# Fitting a nanobody to a Leptospira DUF736 protein

The nanobody in this tutorial covers a patch of β-strands and neighbouring loops on a DUF736 domain-containing protein from Leptospira. The surface is chemically mixed, with hydrophobic side chains lying among polar and charged ones.

Target sequence: MSKLGYMSAEKTDKNGKRFFDLEINLPFCVKMKFFVTENGQKHSPDGKHSSPDFYVYYATNRVGAIWKKISKNSQEFLSAEIVAPSFPDGKLKFALFLNKEDQDTYNVIVSTQRERGDEVTEEVPY

Starting nanobody: EVQLVESGGGLVQPGGSLRLSCAASGFTISRRPMAWYRQAPGKGRELVAGIFPLGSTIYADSVKGRFTISRDNAKNTLYLQMNSLRPEDTAVYYCAANRRPNGGFSPDDAYWGQGTLVTVSS

Predicted complex (target, then binder):
């Protein structure tokens, strides 16, 4: 697995809305920058446990989703996907792990070998 | 200095409810894995429930559906709501904070509170 980007610590915009900056740096590509916001409706009375915990936006367009997961080694991480037409199934799938040195940002870990919707099955890479 | 102070324990009848609180100081509870452990007489400490910095939760099989871990980040306080209590839930309950923000729930890598006794008896 390779580190190919990062997600910022939580920020607040001028209207008090919480968000994260997400940057993905694939080889031979310009840096791709996104915004990530929490799904406020997941815990509503009719919310689904399987619904995303966060949404990924490019400008005003929703292009992806993020789910909270717990690894086999009992560590919290985020599982993510975004629209990527040049990738299998039209999606770039990646994981986010807390950077242990700064403890505020997340490392983007991309595995192009992931099967259809499979969960992370390896150790946290740090 | 990191401090964890538990409260809310007591005597309750089977089927009853209690809510434990853990007031934390010296760190921000939302930035560390936080957990409740319990220790019955003559037994080791066991993990009851945990909450990760991003809010993911885990529970021991014996308490799933009856106990709920939560936190109030504004009050820097961890909670354990215990419903449908049984005599086997009798134990000293401990609040714990992992020393590492990206760690799990290892008893050897934690700061500990003093504990609060919960007795479930008719």
């Amino acid at each position: 697995m390779s580190k190919l980007g990062y997600m910022s610590a939580e920020k607040t915009d001028k209207n008090g809305k919480r968000f994260f900056d997400l940057e993905i740096n694939l080889p031979f590509c310009v840096k791709m920058k996104f915004f990530v916001t929490e799904n406020g409706q997941k815990h509503s009375p009719d919310g689904k446990h399987s619904s995303p915990d966060f949404y990924v936006y490019y400008a005003t367009n929703r292009v992806g989703a993020i789910w909270k997961k717990i690894s086999k080694n009992s560590q919290e991480f985020l599982s993510a996907e975004i629209v990527a037409p040049s990738f299998p199934d039209g999606k770039l799938k990646f994981a986010l792990f807390l950077n242990k040195e700064d403890q505020d940002t997340y490392n983007v870990i991309v595995s192009t070998q992931r099967e259809r919707g499979d969960e992370v099955t390896e150790e946290v890479p740090y | 200095e990191v401090q964890l102070v538990e409260s809310g324990g007591g005597l309750v009848q089977p089927g009853g409810s209690l809510r434990l609180s853990c007031a934390a100081s010296g760190f921000t509870i939302s930035r560390r894995p936080m957990a409740w452990y319990r220790q019955a007489p003559g037994k080791g400490r066991e993990l009851v429930a945990g909450i990760f910095p991003l809010g993911s939760t885990i529970y021991a099989d014996s308490v799933k559906g009856r106990f709920t871990i939560s936190r109030d980040n504004a009050k820097n306080t961890l909670y354990l709501q215990m419903n449908s209590l049984r005599p086997e839930d009798t134990a000293v309950y401990y609040c714990a904070a992992n020393r590492r923000p990206n760690g799990g729930f290892s008893p050897d890598d934690a700061y500990w509170g003093q504990g609060t006794l919960v007795t479930v008896s008719s």

All structures and outcomes here are computed by a structural model, so they are plausible but unmeasured. Residues are numbered sequentially along each chain, without an antibody numbering scheme.

At the start, the binder's CDR2 loop makes most of the contacts, with F52, L54, G55 and S56 gathered around target E76. R31 in CDR1 forms a salt bridge with target D104, while P101 and N102 in CDR3 also rest against the target. Each step applies one or more swaps to the baseline, the best design so far.

## 1. N102G

What happens when N102G removes a side chain from CDR3? Predicted affinity stays about the same. The asparagine lies against target L98 and K100, whereas glycine only grazes L98, so that packing seems to contribute little. The starting design remains the baseline.

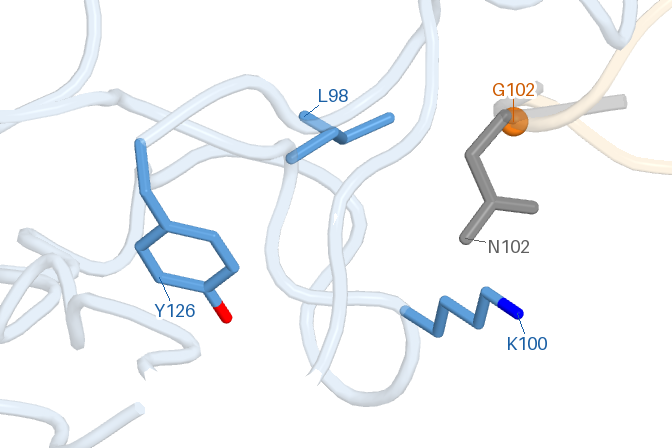
N102G beside target L98, K100 and Y126, with the old side chain in gray, the new residue in orange and target residues in blue. In every panel, a dashed line is a polar contact in that particular model; the text counts only contacts that most of the models share.

## 2. F52H

How does a different ring, F52H, fare in CDR2? Predicted affinity decreases, and the swap is dropped. Phenylalanine nestles against target I70, S74, Q75 and E76, but the histidine cannot be placed reliably. Its smaller, more polar ring may be a poorer partner for the hydrophobic I70.

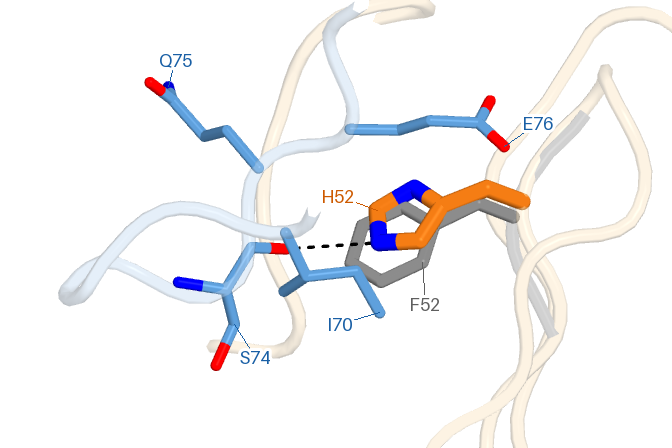
F52H with target I70, S74, Q75 and E76.

## 3. L54W/S56Y/N102E

What follows when L54W/S56Y/N102E puts two aromatics in CDR2 and an acid in CDR3? The set is predicted to diminish binding, so the baseline stands.

Binder L54 fits against target K68, E76, L78 and Y106, binder S56 hydrogen-bonds to target E76, and binder N102 touches target L98 and K100. None of their replacements has a dependable modelled position. Crowding in CDR2 is plausible, although the three swaps cannot be judged separately.

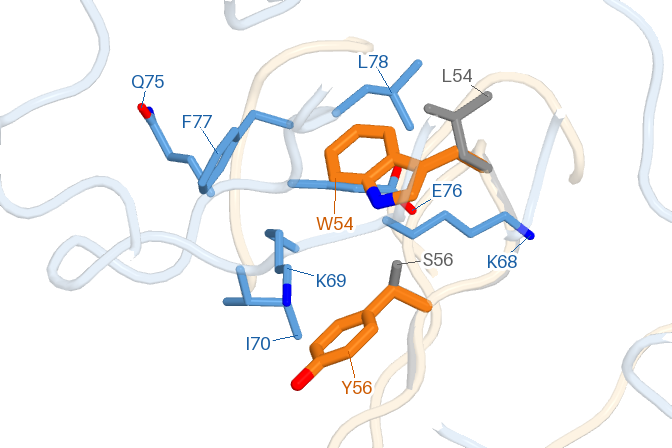
L54W and S56Y laid onto the baseline pose, near target K68, I70, E76 and L78.

## 4. A110S

Does adding a hydroxyl late in CDR3, through A110S, matter? Predicted affinity is essentially unchanged, and alanine stays. It has no consistent contact with the target, which fits the neutral result, though the serine's placement is uncertain.

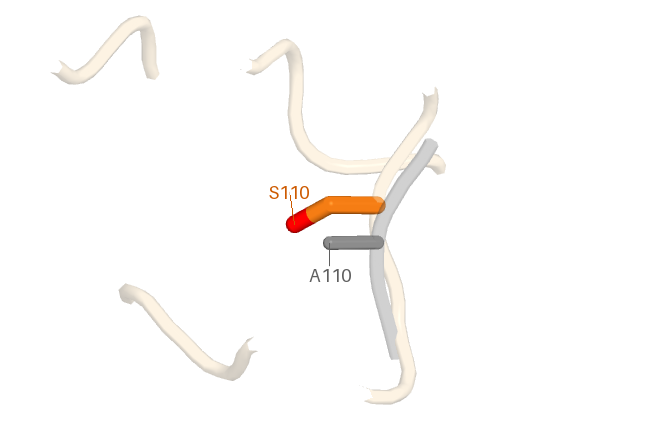
A110S, with no target residue close enough to be drawn.

## 5. S56H

What does S56H do in CDR2? It is predicted to diminish binding and is not kept. Serine sits against target I70 and E76, hydrogen-bonding to E76 through both backbone and side chain. The histidine's position is unresolved. A ring may be too bulky to reproduce those bonds, an explanation that would also fit the tyrosine in step 3.

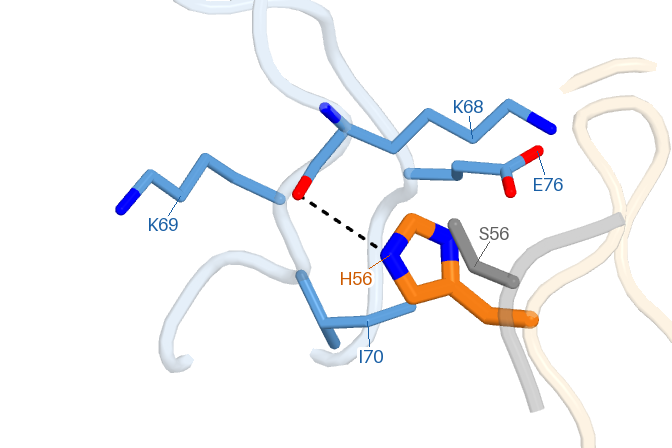
S56H with target K68, K69, I70 and E76.

## 6. F105L

And if F105L trades a CDR3 ring for a branched side chain? Predicted affinity increases, making this the new baseline.

The phenylalanine has no lasting contact with the target, but the leucine's backbone hydrogen-bonds to the backbone of target S74. Elsewhere, binder R31 gains a hydrogen bond to the backbone of target Q103, and binder I58 settles against target I70. Since the bond at position 105 uses only main-chain atoms, leucine probably acts indirectly, by letting the loop sit differently.

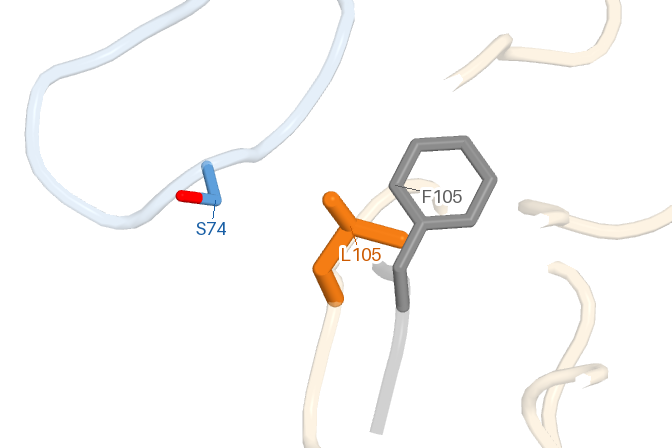
F105L beside target S74.

## 7. T57D/P101G/L105G

How does the design respond to T57D/P101G/L105G, with an acid in CDR2 and two glycines in CDR3? Predicted affinity decreases sharply, and the set is discarded.

In the baseline, T57 brushes target I70, P101 leans on target Q103, and L105 bonds to target S74. The model places none of the new residues with confidence. Extra glycines could loosen CDR3, and aspartate could be unwelcome near target E76, but neither effect is isolated.

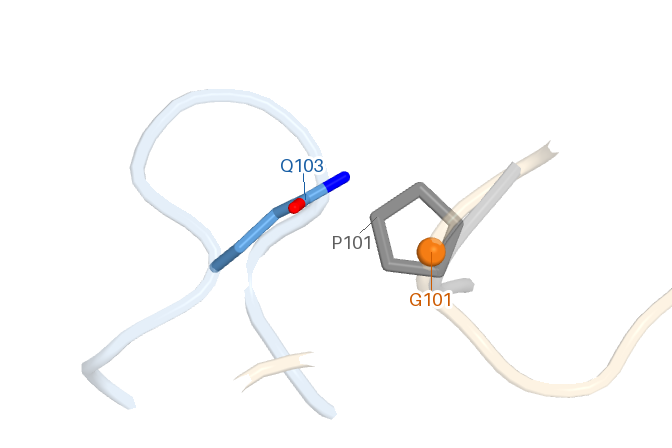
P101G beside target Q103.

## 8. P101N

What about P101N, which puts an amide in CDR3? This swap is predicted to boost binding and joins the baseline.

Asparagine keeps the proline's contact with target Q103 and adds a backbone hydrogen bond to it. Unlike proline, it has a backbone NH and more freedom to turn, which may allow that bond. The gain comes despite binder R31 losing its bond to the Q103 backbone and binder L54 losing its packing against target K68.

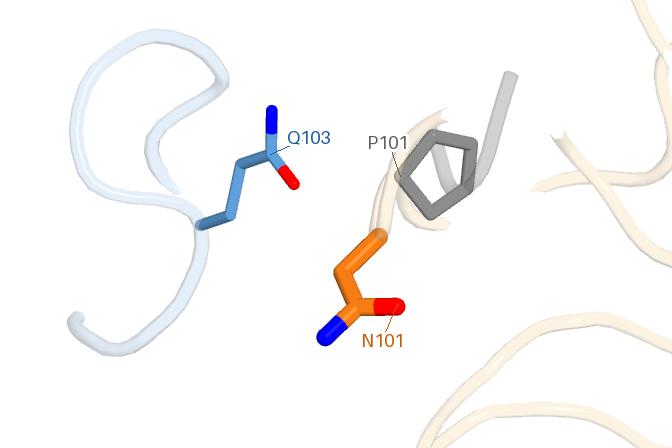
P101N beside target Q103.

## 9. L54Y/G55A/L105N

Where does L54Y/G55A/L105N lead, with two larger CDR2 residues and a more polar CDR3? It is predicted to diminish binding greatly, leaving the baseline as it is.

Before the swaps, the backbone of binder L54 bonds to target R18, K68 and E76, binder G55 skims the same residues, and binder L105 bonds to target S74. Afterwards, all three positions are uncertain. As in step 3, an aromatic at position 54 may crowd the strands, but the accompanying swaps could equally be responsible.

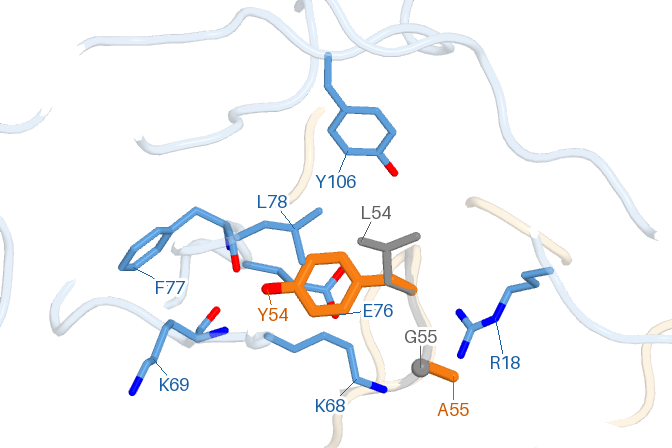
L54Y and G55A laid onto the baseline pose, near target R18, K68, E76, L78 and Y106.

## 10. N102G/G103P/G104R

What comes of rewriting three consecutive CDR3 residues as N102G/G103P/G104R? Predicted affinity increases substantially, and all three swaps enter the baseline.

Binder P103 preserves the glycine's backbone-to-backbone bond with target E76 and adds packing against target Q75, E76 and Y126. Where binder G104 only grazes target S74 and Q75, R104 lies along Q75 and hydrogen-bonds to it. Binder position 102 remains peripheral, exchanging a faint contact with target L98 for faint ones with Q103 and Y126. The two contacts lost in step 8 return, and the backbone of binder G55 bonds to target E76.

Proline may hold the loop in a suitable shape while arginine supplies reach and hydrogen-bond donors. The credit, however, belongs to the set.

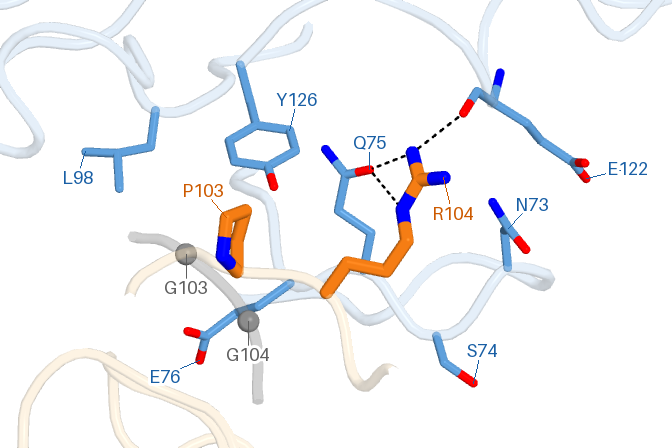
G103P and G104R with target residues including S74, Q75, E76 and Y126.

## 11. R31Y

What is the effect of R31Y, which exchanges a CDR1 charge for an aromatic ring? Predicted affinity decreases, so arginine stays. It forms a salt bridge with target D104 and a hydrogen bond to the backbone of target Q103, whereas tyrosine finds no stable partner. This acidic spot appears to favor a long, positive side chain.

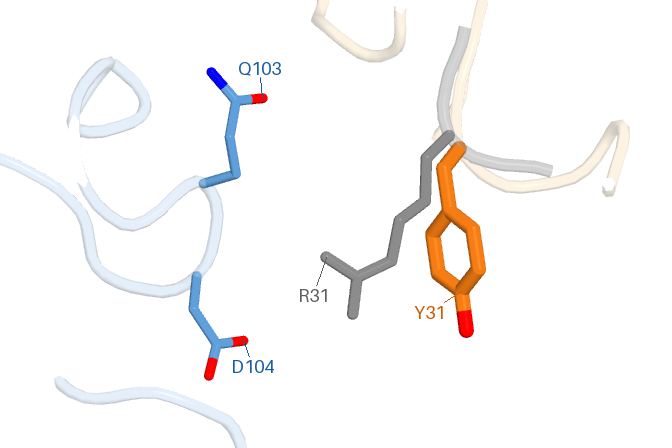
R31Y with target Q103 and D104.

## 12. F52L

How does F52L, a swap between two hydrophobic residues, play out in CDR2? It is predicted to diminish binding severely and is set aside.

Phenylalanine spans target I70, S74 and E76, but leucine reaches only E76. Other contacts go too: binder I58 with target I70, the packing of binder P103 against target E76, and the bond from binder R31 to target Q103. Together with step 2, this suggests that the site prefers a ring that is both broad and nonpolar, perhaps because it helps seat the other loops.

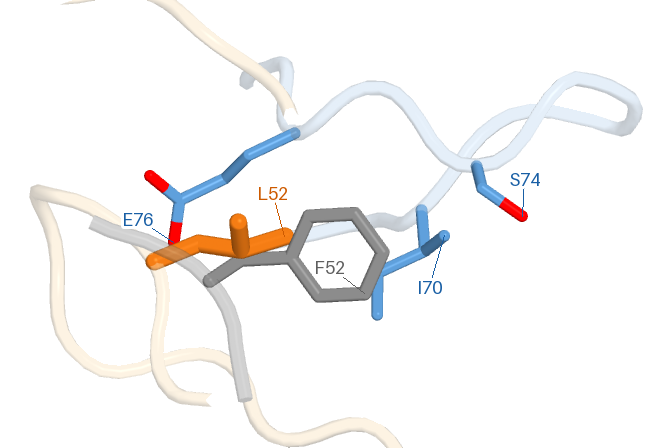
F52L with target I70, S74 and E76.

## 13. I58L

Does moving a side-chain branch in CDR2, with I58L, make a difference? Predicted affinity holds about level. Both isomers rest against target I70, so the exact branching seems unimportant. The baseline keeps isoleucine.

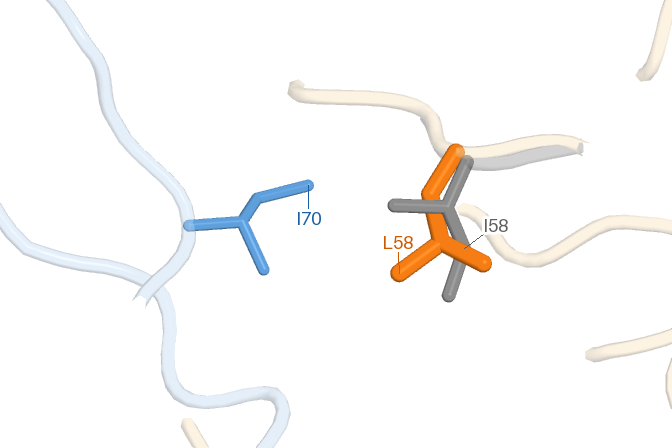
I58L beside target I70.

## 14. I58V

What if I58V shortens that side chain? There is little change in predicted affinity, and isoleucine again stays. Valine still reaches target I70 with one carbon fewer, suggesting that several modest aliphatic residues can serve here.

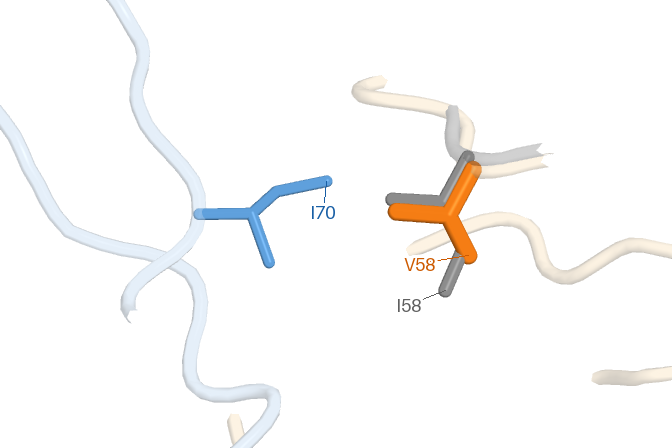
I58V beside target I70.

## 15. G102S

How does CDR3 take to the small side chain added by G102S? Predicted affinity decreases, and glycine is retained. Glycine lightly touches target Q103 and Y126, and serine just as lightly touches L98 and Y126, so the contacts do not explain the result. Glycine may suit the backbone shape next to binder P103, a proline that is absent in step 1, where asparagine does equally well.

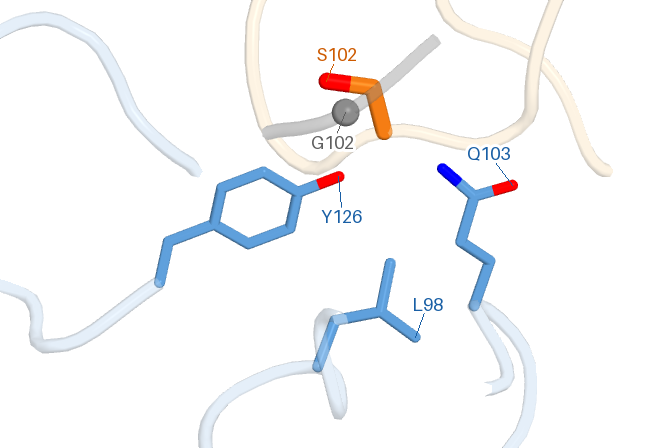
G102S with target L98, Q103 and Y126.

## 16. I58W/R104Y/L105S

What results from I58W/R104Y/L105S, which changes both CDR2 and CDR3? Predicted affinity decreases steeply, and the baseline is unchanged.

Binder I58 contacts target I70, binder R104 bonds to target Q75, and binder L105 bonds to target S74. No trustworthy arrangement emerges for their replacements. Tryptophan may be too large, or tyrosine unable to mimic arginine, but the loss cannot be assigned to any one swap.

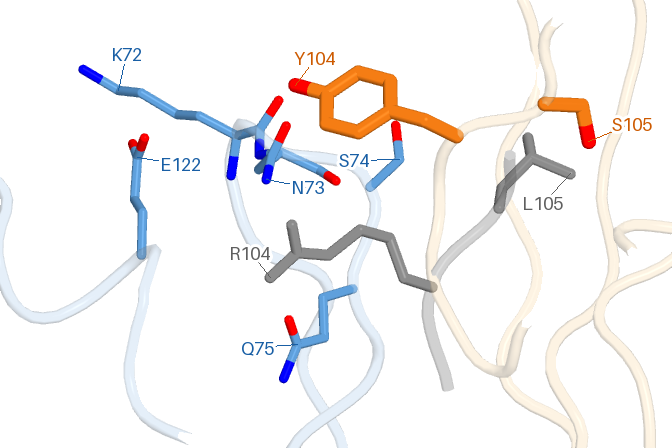
R104Y and L105S laid onto the baseline pose, near target N73, S74 and Q75.

## The resulting design

The best design carries P101N/N102G/G103P/G104R/F105L, collected in steps 6, 8 and 10. Together, these CDR3 swaps are predicted to boost binding greatly over the start.

Final nanobody: EVQLVESGGGLVQPGGSLRLSCAASGFTISRRPMAWYRQAPGKGRELVAGIFPLGSTIYADSVKGRFTISRDNAKNTLYLQMNSLRPEDTAVYYCAANRRNGPRLSPDDAYWGQGTLVTVSS

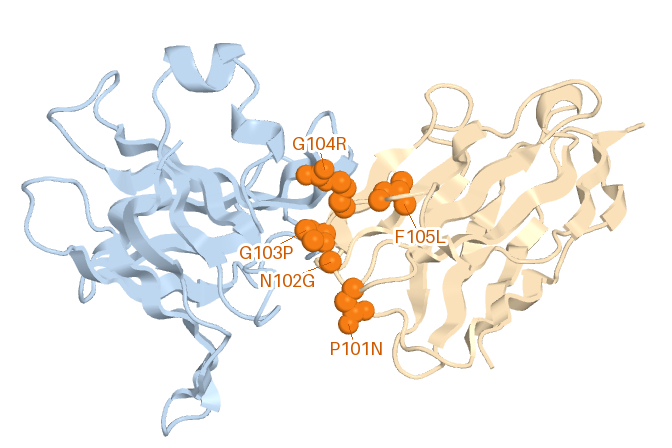
The whole final complex, with the target in pale blue, the binder in pale orange and side chains that differ from the start as orange spheres.

## What this target wants from a binder

The predictions favor a binder that surrounds target E76 and covers the neighbouring I70. In CDR2, that means phenylalanine at 52, a small hydrogen-bonding serine at 56, and isoleucine, leucine or valine at 58. Binder L54 and G55 add backbone hydrogen bonds, with the leucine also covering target L78, although neither is varied alone.

In CDR3, the favored arrangement pairs the backbones of binder P103 and L105 with those of target E76 and S74, while binder R104 engages target Q75. Asparagine at 101 and glycine at 102 are preferred, though neither is a main contact in the final complex. In CDR1, arginine at 31 complements target D104.

The predictions argue against histidine or leucine at binder position 52, histidine at 56, tyrosine at 31, and serine at 102 beside the proline. They also disfavor the combinations that put large aromatics at 54, 56 or 58, or glycines at 101 and 105.